Client: The target is a DUF6508 domain-containing protein from Bacillota, possibly just one domain of it: MPYVNYGREAITFEKAVYKFVDEHPEYDMKNYGEILEKVGIEWGINSMESAIVDDLDARTVLALLIGAIRADRFCEGALLGFMKSGAIQRWLVRLKELDL

The starting binder is this nanobody: QVQLVESGGGLVQAGGSLRLSCGASGTTLIVNGFGWYRQASGKQRELVASINSRGSTEYADSVKGRFTISRDNAKNTVYLQMNSLKPEDTAVYYCKALLLRNNLFYEYWGQGTQVTVSS

Folding the sequences together gives this model.
């Protein structure tokens, strides 16, 4: 069984998300906070974990991902928390439904 | 109300050093993380260095080996030691703090301090 360290797996995930965002500047991810605010999602643990993503567009779901990654830079454990709650998986499933 | 006040900016010759400080006031909570950002005239603001509550740090490639971020949790203060300064380091430097409060992320910015490195 190959060894996987959470810290390295999370870094690989973050790099993949940043690479995608860099390749797609039309999503305007530096404004992720404003994007979330416009749909009534606060940048925070409870609001983001409870967000109903079924009707959200790709730009807004990407803003959830970026919001989680940016919080983790300063608040250690934030990304792990969103992963353990199932929020990251729900957001990725929604992005797949939108052909991303 | 959380307020950030930067100090320590100024004019310095290339090769010189400066130490920036930023104190957070208006909260009894230890700030979760601090960052230093800079914005040169006509450019986008960029991350220079960050430090989280456990002391883990991150640096922009352009400053690695020259700049050191540190924090004093008792004072809720972050520092940026800037050595071997170059003219391209000339910018307004901004302190940023992130707090997690009641499960919401709050981002606070200082007003900035000018650093000018003469050739």
């Amino acid at each position: 069984m190959p060894y996987v360290n959470y810290g390295r797996e999370a870094i690989t995930f973050e790099k993949a998300v940043y690479k995608f965002v860099d390749e797609h500047p039309e999503y305007d991810m530096k404004n992720y906070g404003e994007i979330l605010e416009k749909v009534g999602i606060e940048w925070g643990i409870n609001s983001m974990e409870s967000a109903i993503v079924d009707d959200l567009d790709a730009r807004t779901v990407l803003a959830l991902l970026i919001g989680a990654i940016r919080a983790d830079r300063f608040c250690e454990g934030a990304l792990l928390g969103f992963m353990k709650s199932g929020a990251i998986q729900r957001w990725l499933v929604r992005l797949k439904e939108l052909d991303l | 109300q959380v307020q950030l006040v930067e100090s320590g900016g100024g004019l310095v010759q290339a090769g010189g050093s400066l130490r920036l400080s930023c104190g957070a006031s208006g909260t009894t909570l230890i700030v979760n993380g601090f960052g230093w950002y800079r914005q040169a005239s006509g450019k986008q603001r960029e991350l220079v260095a960050s430090i989280n509550s456990r002391g883990s740090t991150e640096y922009a490639d352009s400053v690695k080996g020259r700049f050191t971020i540190s924090r004093d949790n008792a004072k809720n203060t972050v520092y940026l030691q800037m050595n071997s300064l170059k003219p391209e380091d000339t910018a307004v430097y901004y302190c940023k703090a992130l707090l997690l409060r009641n499960n919401l992320f709050y981002e606070y910015w200082g007003q900035g301090t000018q650093v000018t490195v003469s050739s």

Where do they meet?

Consultant: The site combines the target's helical residues Y32, I45, N46, R70, A71, R73, F74 and F82 with its loop residues E42, W43, G44, C75 and E76. The nanobody's CDR3 runs along target residues 42 to 46, while its CDR2 faces target R73, F74 and E76. Numbering is sequential along each chain, with no antibody scheme. Every structure and binding outcome here is a prediction, without measured affinities behind it.

Client: What does the replacement N103L in CDR3 do?

Consultant: It brings a large predicted loss. Binder N103 lies against target N46 and forms a backbone hydrogen bond with target I45. Leucine could in principle keep that bond, yet the candidate has no reliable pose. Asparagine's polar side chain or its backbone preferences may matter here.

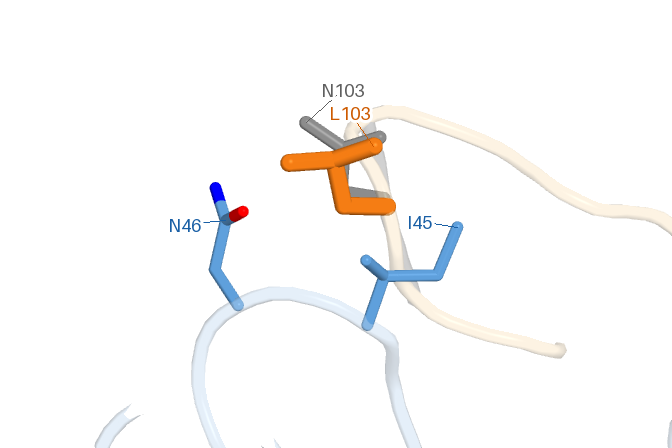
Binder N103L is overlaid on the parent's pose beside target I45 and N46, with the old side chain gray, the new one orange and target residues blue. Each close-up shows one of several predicted models, with close polar atoms joined by dashes; some don't hold up in repeat predictions, and the text doesn't count them.

Client: And G33A in CDR1?

Consultant: That candidate is expected to be a much weaker binder. Binder G33 only grazes target F74, and with alanine the complex cannot be modelled confidently. There may be no room for a methyl group, or the loop may need glycine's flexibility.

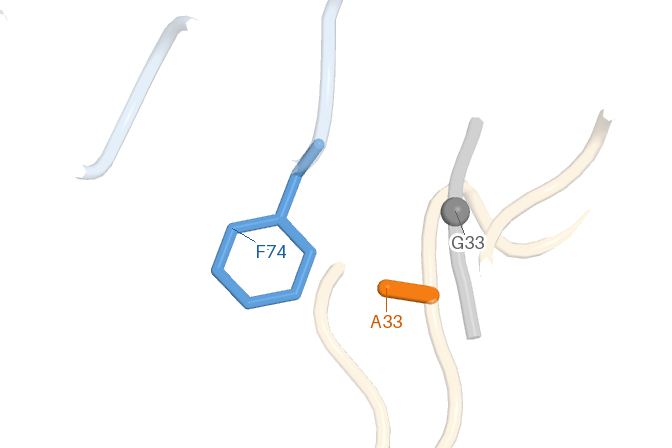
Binder G33A is shown with target F74.

Client: What about E58L in CDR2 together with L98R in CDR3?

Consultant: The pair is computed to be strongly unfavorable. In the parent sequence, E58 forms a salt bridge with target R73, and L98 rests on target W43 and F74. The replacements remove the bridge's acid and put a charge beside aromatic rings, leaving no dependable pose. Either could be responsible.

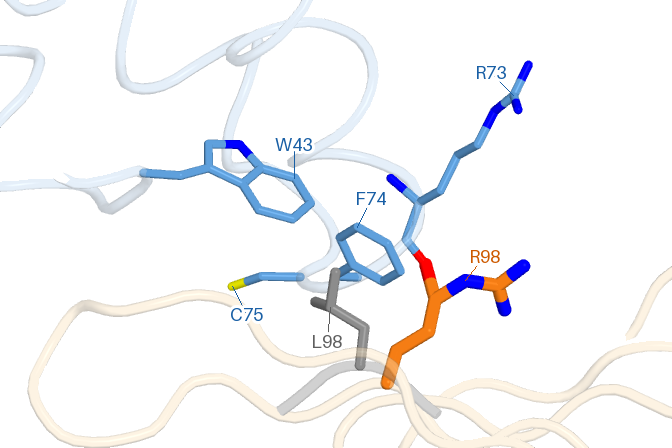
Binder L98R is shown with target W43, R73, F74 and C75.

Client: Suppose E58Y is paired with L104P in CDR3.

Consultant: The predicted loss is again large, and the placement is uncertain. Tyrosine lacks the charge that pairs with target R73. Proline displaces a leucine lying against target E42 and constrains the backbone between binder N103 and F105, both hydrogen-bonded to the target's main chain. The two effects cannot be separated.

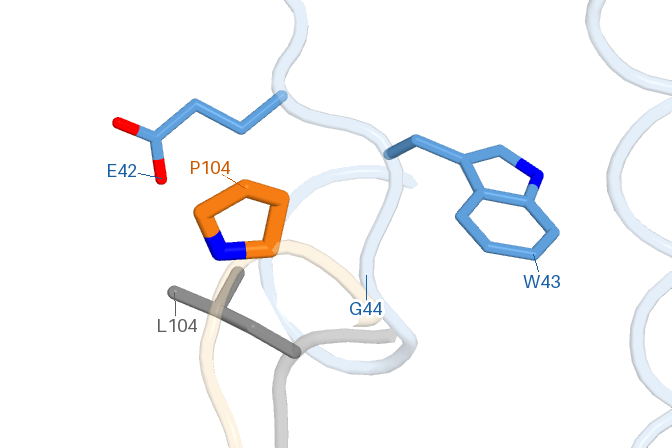
Binder L104P is shown with target E42, W43 and G44.

Client: How does S53D in CDR2 fare with L104V?

Consultant: This candidate is expected to be a stronger binder, and it becomes the parent sequence. Binder S53 hardly reaches target F74. D53 makes a backbone hydrogen bond with it, sits against target C75 and hydrogen-bonds to the backbone of target E76, though close to that residue's negative charge. Binder V104 keeps the contact with target E42, and its neighbors N103 and F105 now pack against target I45. This comparison alone cannot divide the credit.

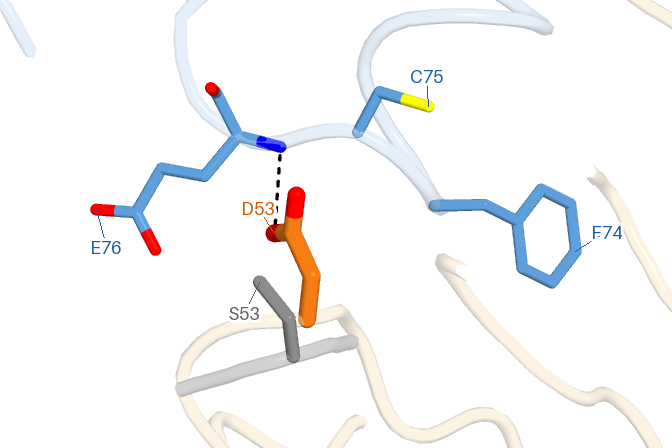
Binder S53D is shown with target F74, C75 and E76.

Client: What happens with L98F?

Consultant: Predicted binding is essentially unchanged, so the parent sequence keeps leucine. The ring retains target W43 and F74 and also reaches target A71 and C75. Meanwhile, binder N32 and F105 lose target C75, and binder N52 loses a hydrogen bond to target E76. The extra bulk seems to trade some contacts for others.

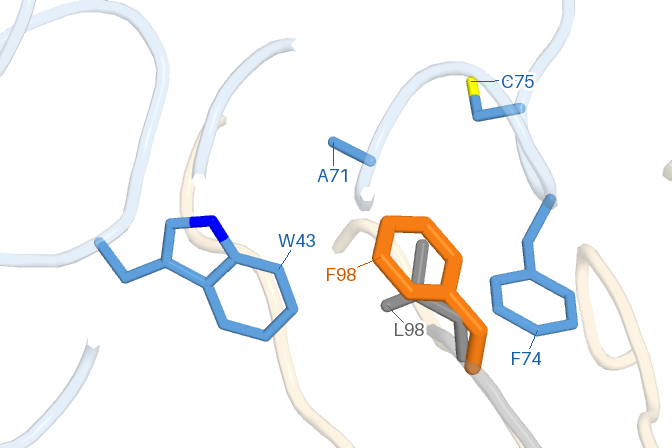
Binder L98F is shown with target W43, A71, F74 and C75.

Client: And D53S, restoring the serine while keeping V104?

Consultant: It is computed to be unfavorable. The hydrogen bonds to the backbone of target F74 and E76 go, as does the packing on target C75, although binder R54 regains a salt bridge with target E76. This isolates the aspartate, whose contacts apparently outweigh the nearby like charge.

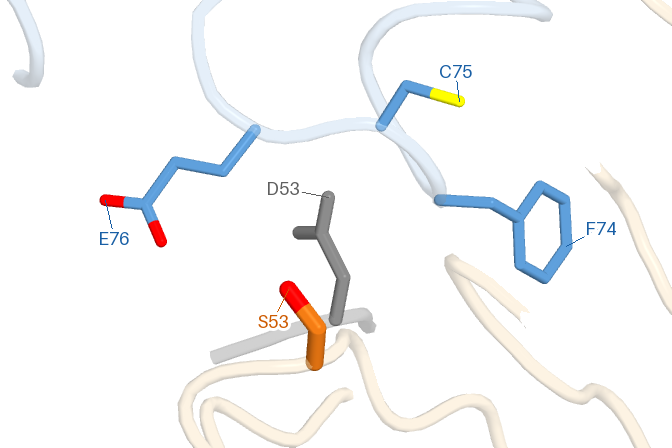
Binder D53S is shown with target F74, C75 and E76.

Client: What does F105P do in CDR3?

Consultant: A much weaker binder is expected. Binder F105 nestles among target W43, G44, I45, A71, C75 and F82, and forms a backbone hydrogen bond with that W43. Proline has neither the aromatic ring nor a backbone NH, which may explain why no credible pose emerges.

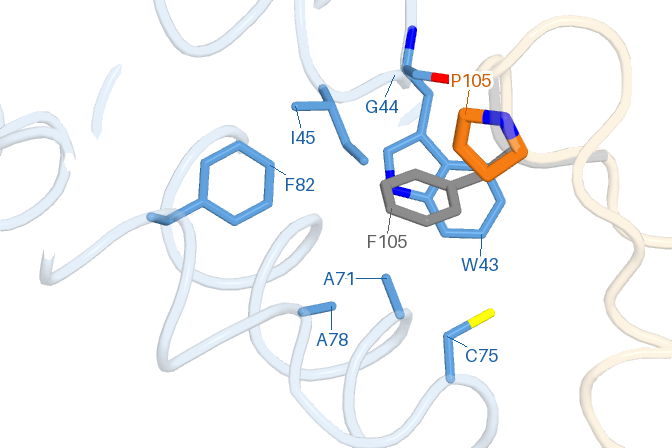
Binder F105P is overlaid on the parent's pose with target W43, G44, I45, A71, C75, A78 and F82.

Client: How about L100F and V104Q, both in CDR3?

Consultant: Together they give a large predicted loss. Binder L100 normally leans on target I45, and V104 on target E42, but this candidate has no trustworthy pose. The bulkier ring could crowd the loop, or glutamine could support it poorly.

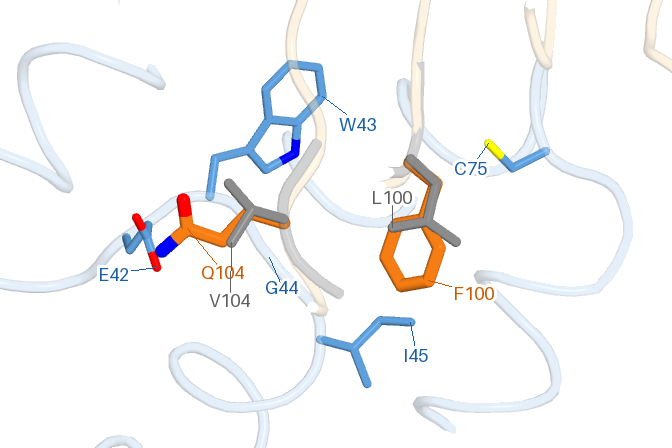
Binder L100F and V104Q are overlaid on the parent's pose with target E42, W43, G44, I45 and C75.

Client: And E107L, also in CDR3?

Consultant: The candidate is expected to be a weaker binder. Binder E107 packs against target W43, whereas leucine only brushes it. Binder L47, S50 and F105 also lose target R73, F74 and C75, respectively, suggesting a wider shift. A greasy side chain does not necessarily pack better beside a tryptophan.

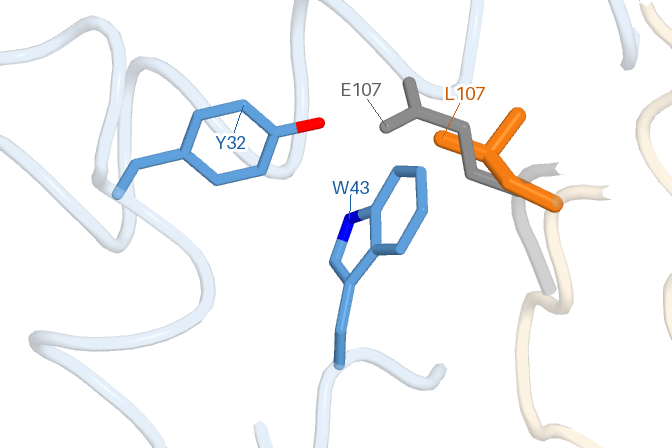
Binder E107L is shown with target Y32 and W43.

Client: What about L98D?

Consultant: It is computed to be highly unfavorable. Aspartate keeps target F74 but loses target W43, and binder N32, L47 and S50 lose target C75, R73 and F74, respectively. A salt bridge from binder R54 to target E76 and a contact from binder F105 to target F74 do not compensate. Since phenylalanine is tolerated, position 98 probably needs a hydrophobic side chain.

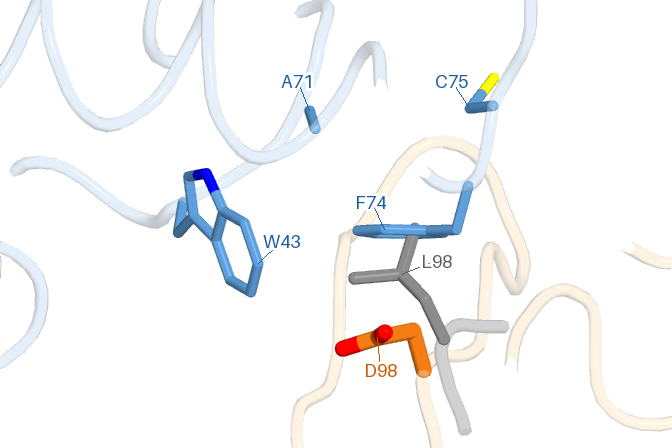
Binder L98D is shown with target W43, A71, F74 and C75.

Client: What comes of F105V?

Consultant: A large loss is predicted, with no well-defined pose. Unlike proline, valine retains the backbone NH for bonding to target W43. It is probably too short to fill the space between target I45, A71, C75 and F82, which suggests that the ring itself matters.

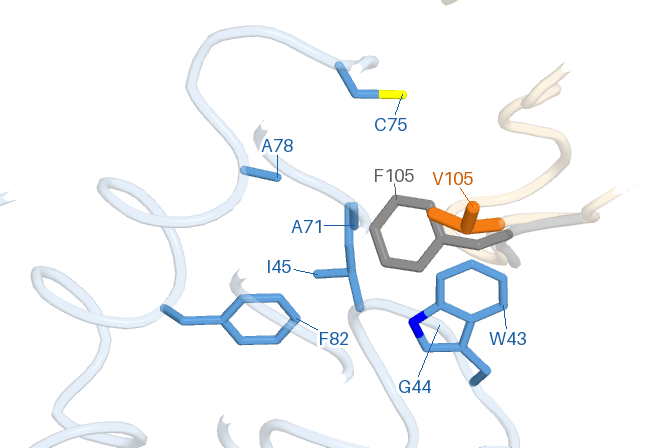
Binder F105V is overlaid on the parent's pose with target W43, G44, I45, A71, C75, A78 and F82.

Client: And R54A in CDR2?

Consultant: This is a predicted gain, and A54 joins the parent sequence. With D53 present, binder R54 touches target E76 without forming a salt bridge, and alanine preserves that contact. Binder D53 also no longer sits close to the charge of target E76. Less repulsion and one less flexible side chain to immobilize could both help.

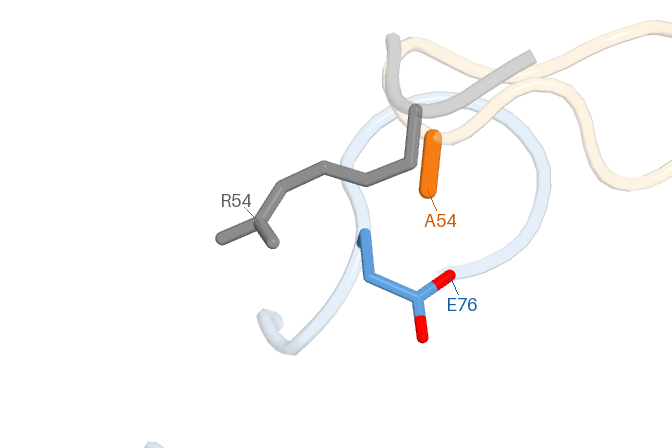
Binder R54A is shown with target E76.

Client: What does V104Q do by itself?

Consultant: It is computed to be unfavorable. Glutamine keeps valine's packing on target E42 and adds a hydrogen bond to it, so the contacts do not explain the result. The predicted loss is milder than with L100F alongside, which implicates that replacement too, although the parent sequence has since changed.

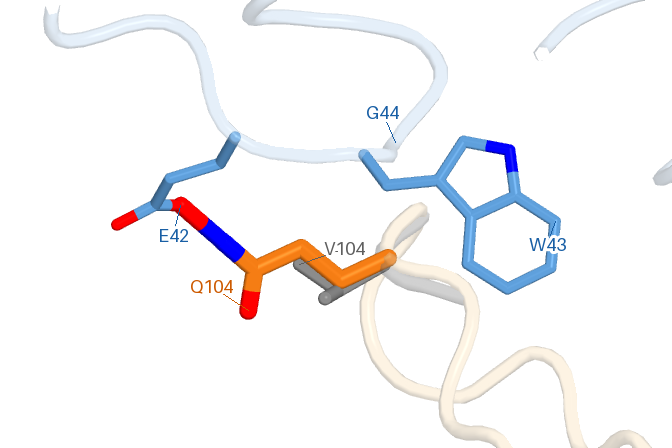
Binder V104Q is shown with target E42, W43 and G44.

Client: How does N32L in CDR1 fare?

Consultant: Expect a far weaker binder. Leucine touches target C75 just as asparagine does, but binder V104 loses target E42, and binder F105 loses target C75 and F82. The replacement seems to disturb how the neighboring CDR3 sits.

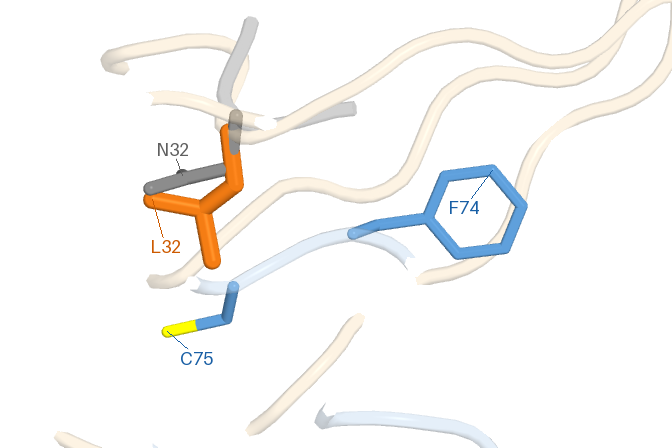
Binder N32L is shown with target F74 and C75.

Client: What about K96Y in CDR3?

Consultant: The replacement is computed to be favorable and is carried forward. Lysine and tyrosine both lie against target F74, but tyrosine also hydrogen-bonds to target R70. Binder framework Y37 gains a hydrogen bond to that arginine as well, binder G33 forms a backbone hydrogen bond with target F74, and binder L98 reaches target C75. A neutral ring with a hydroxyl plausibly suits this aromatic, positively charged patch better than lysine does.

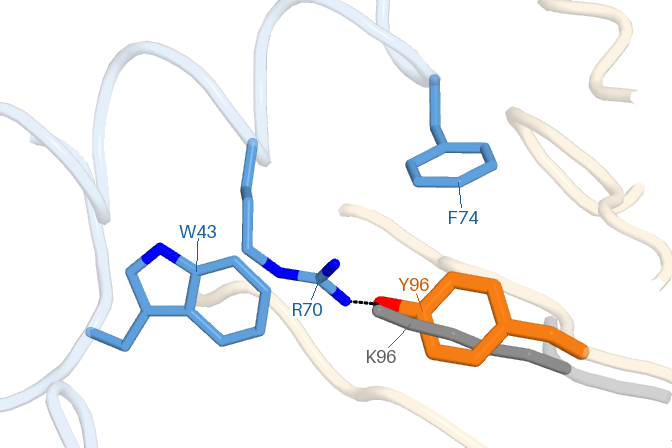
Binder K96Y is shown with target W43, R70 and F74.

Client: And N52S in CDR2?

Consultant: Predicted binding stays about level, and the parent sequence retains N52. Serine likewise packs on target F74 and hydrogen-bonds to target E76. Binder S56 adds a hydrogen bond to that glutamate, while binder D53 comes near its charge again, so the changes may cancel.

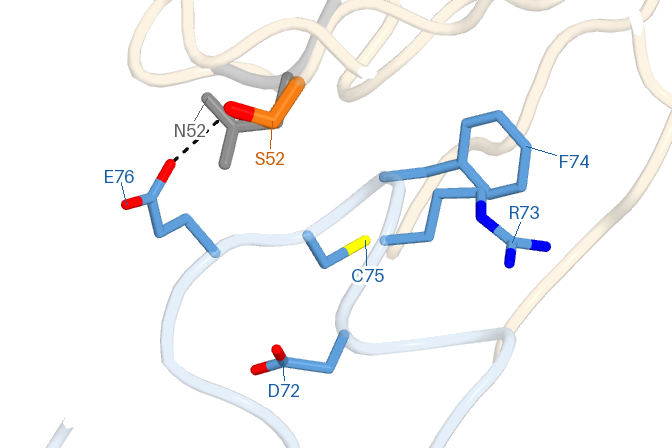
Binder N52S is shown with target D72, R73, F74, C75 and E76.

Client: What about S50Q and N52Q together in CDR2?

Consultant: They give a predicted loss. Binder Q50 keeps serine's packing on target R73 and F74 and bonds to the backbone of that arginine. Binder Q52 exchanges the hydrogen bond to target E76 for bonds to the backbone of target D72 and R73. Despite added packing elsewhere, binder E58 loses its salt bridge with target R73, D53 its bond to the backbone of target E76, and A54 its contact there. The longer side chains may displace CDR2, but neither can be blamed individually.

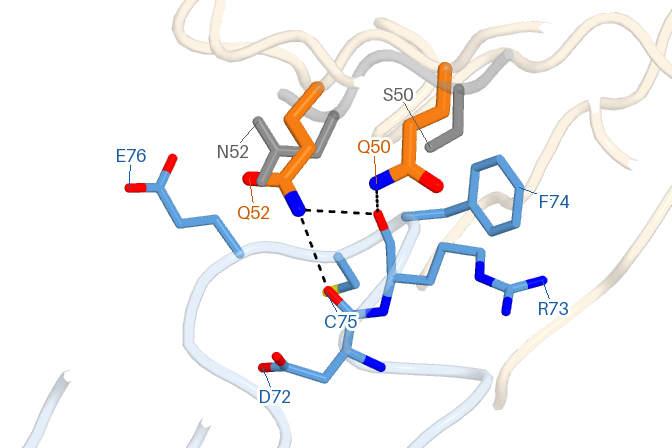
Binder S50Q and N52Q are shown with target D72, R73, F74, C75 and E76.

Client: Which design comes out best overall?

Consultant: The one carrying S53D, R54A, K96Y and L104V. It is expected to be a much stronger binder than the starting nanobody, and its interface is modelled confidently: QVQLVESGGGLVQAGGSLRLSCGASGTTLIVNGFGWYRQASGKQRELVASINDAGSTEYADSVKGRFTISRDNAKNTVYLQMNSLKPEDTAVYYCYALLLRNNVFYEYWGQGTQVTVSS

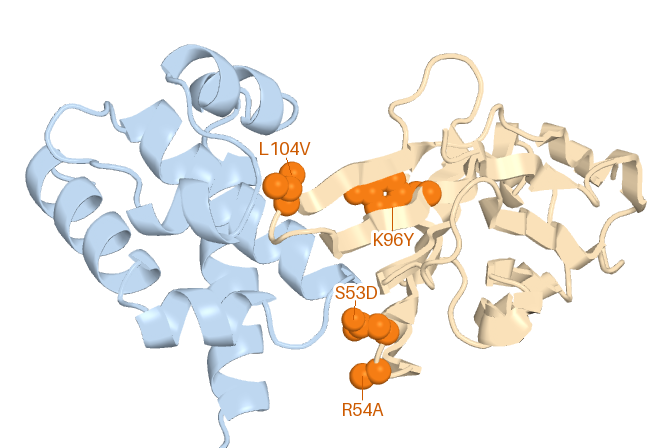
The final complex has the target in pale blue and the binder in pale orange, with side chains that differ from the start as orange spheres.

Client: So what does this target want from a binder?

Consultant: The predictions favor a hydrophobic core on the binder: F105 in the pocket lined by target W43, I45, A71, C75 and F82, leucine or phenylalanine at 98 against target W43 and F74, and Y96 linking target F74 and R70. Backbone hydrogen bonds from binder G33, N103 and F105 hold target F74, I45 and W43, respectively.

Around that core, they favor binder D53 bonding to the backbone of target E76, a small A54, and asparagine or serine at 52. Binder E58 and E107 pair with target R73 and R70 in the final model, though E58 is never changed alone. Binder L100 and V104 are reasonable to keep against target I45 and E42.

They disfavor a charge at binder position 98, valine or proline at 105, even alanine at 33, leucine at 32, 103 or 107, and glutamine at 104 or at 50 and 52 together. Added contacts do not ensure a predicted gain, especially when existing ones are lost.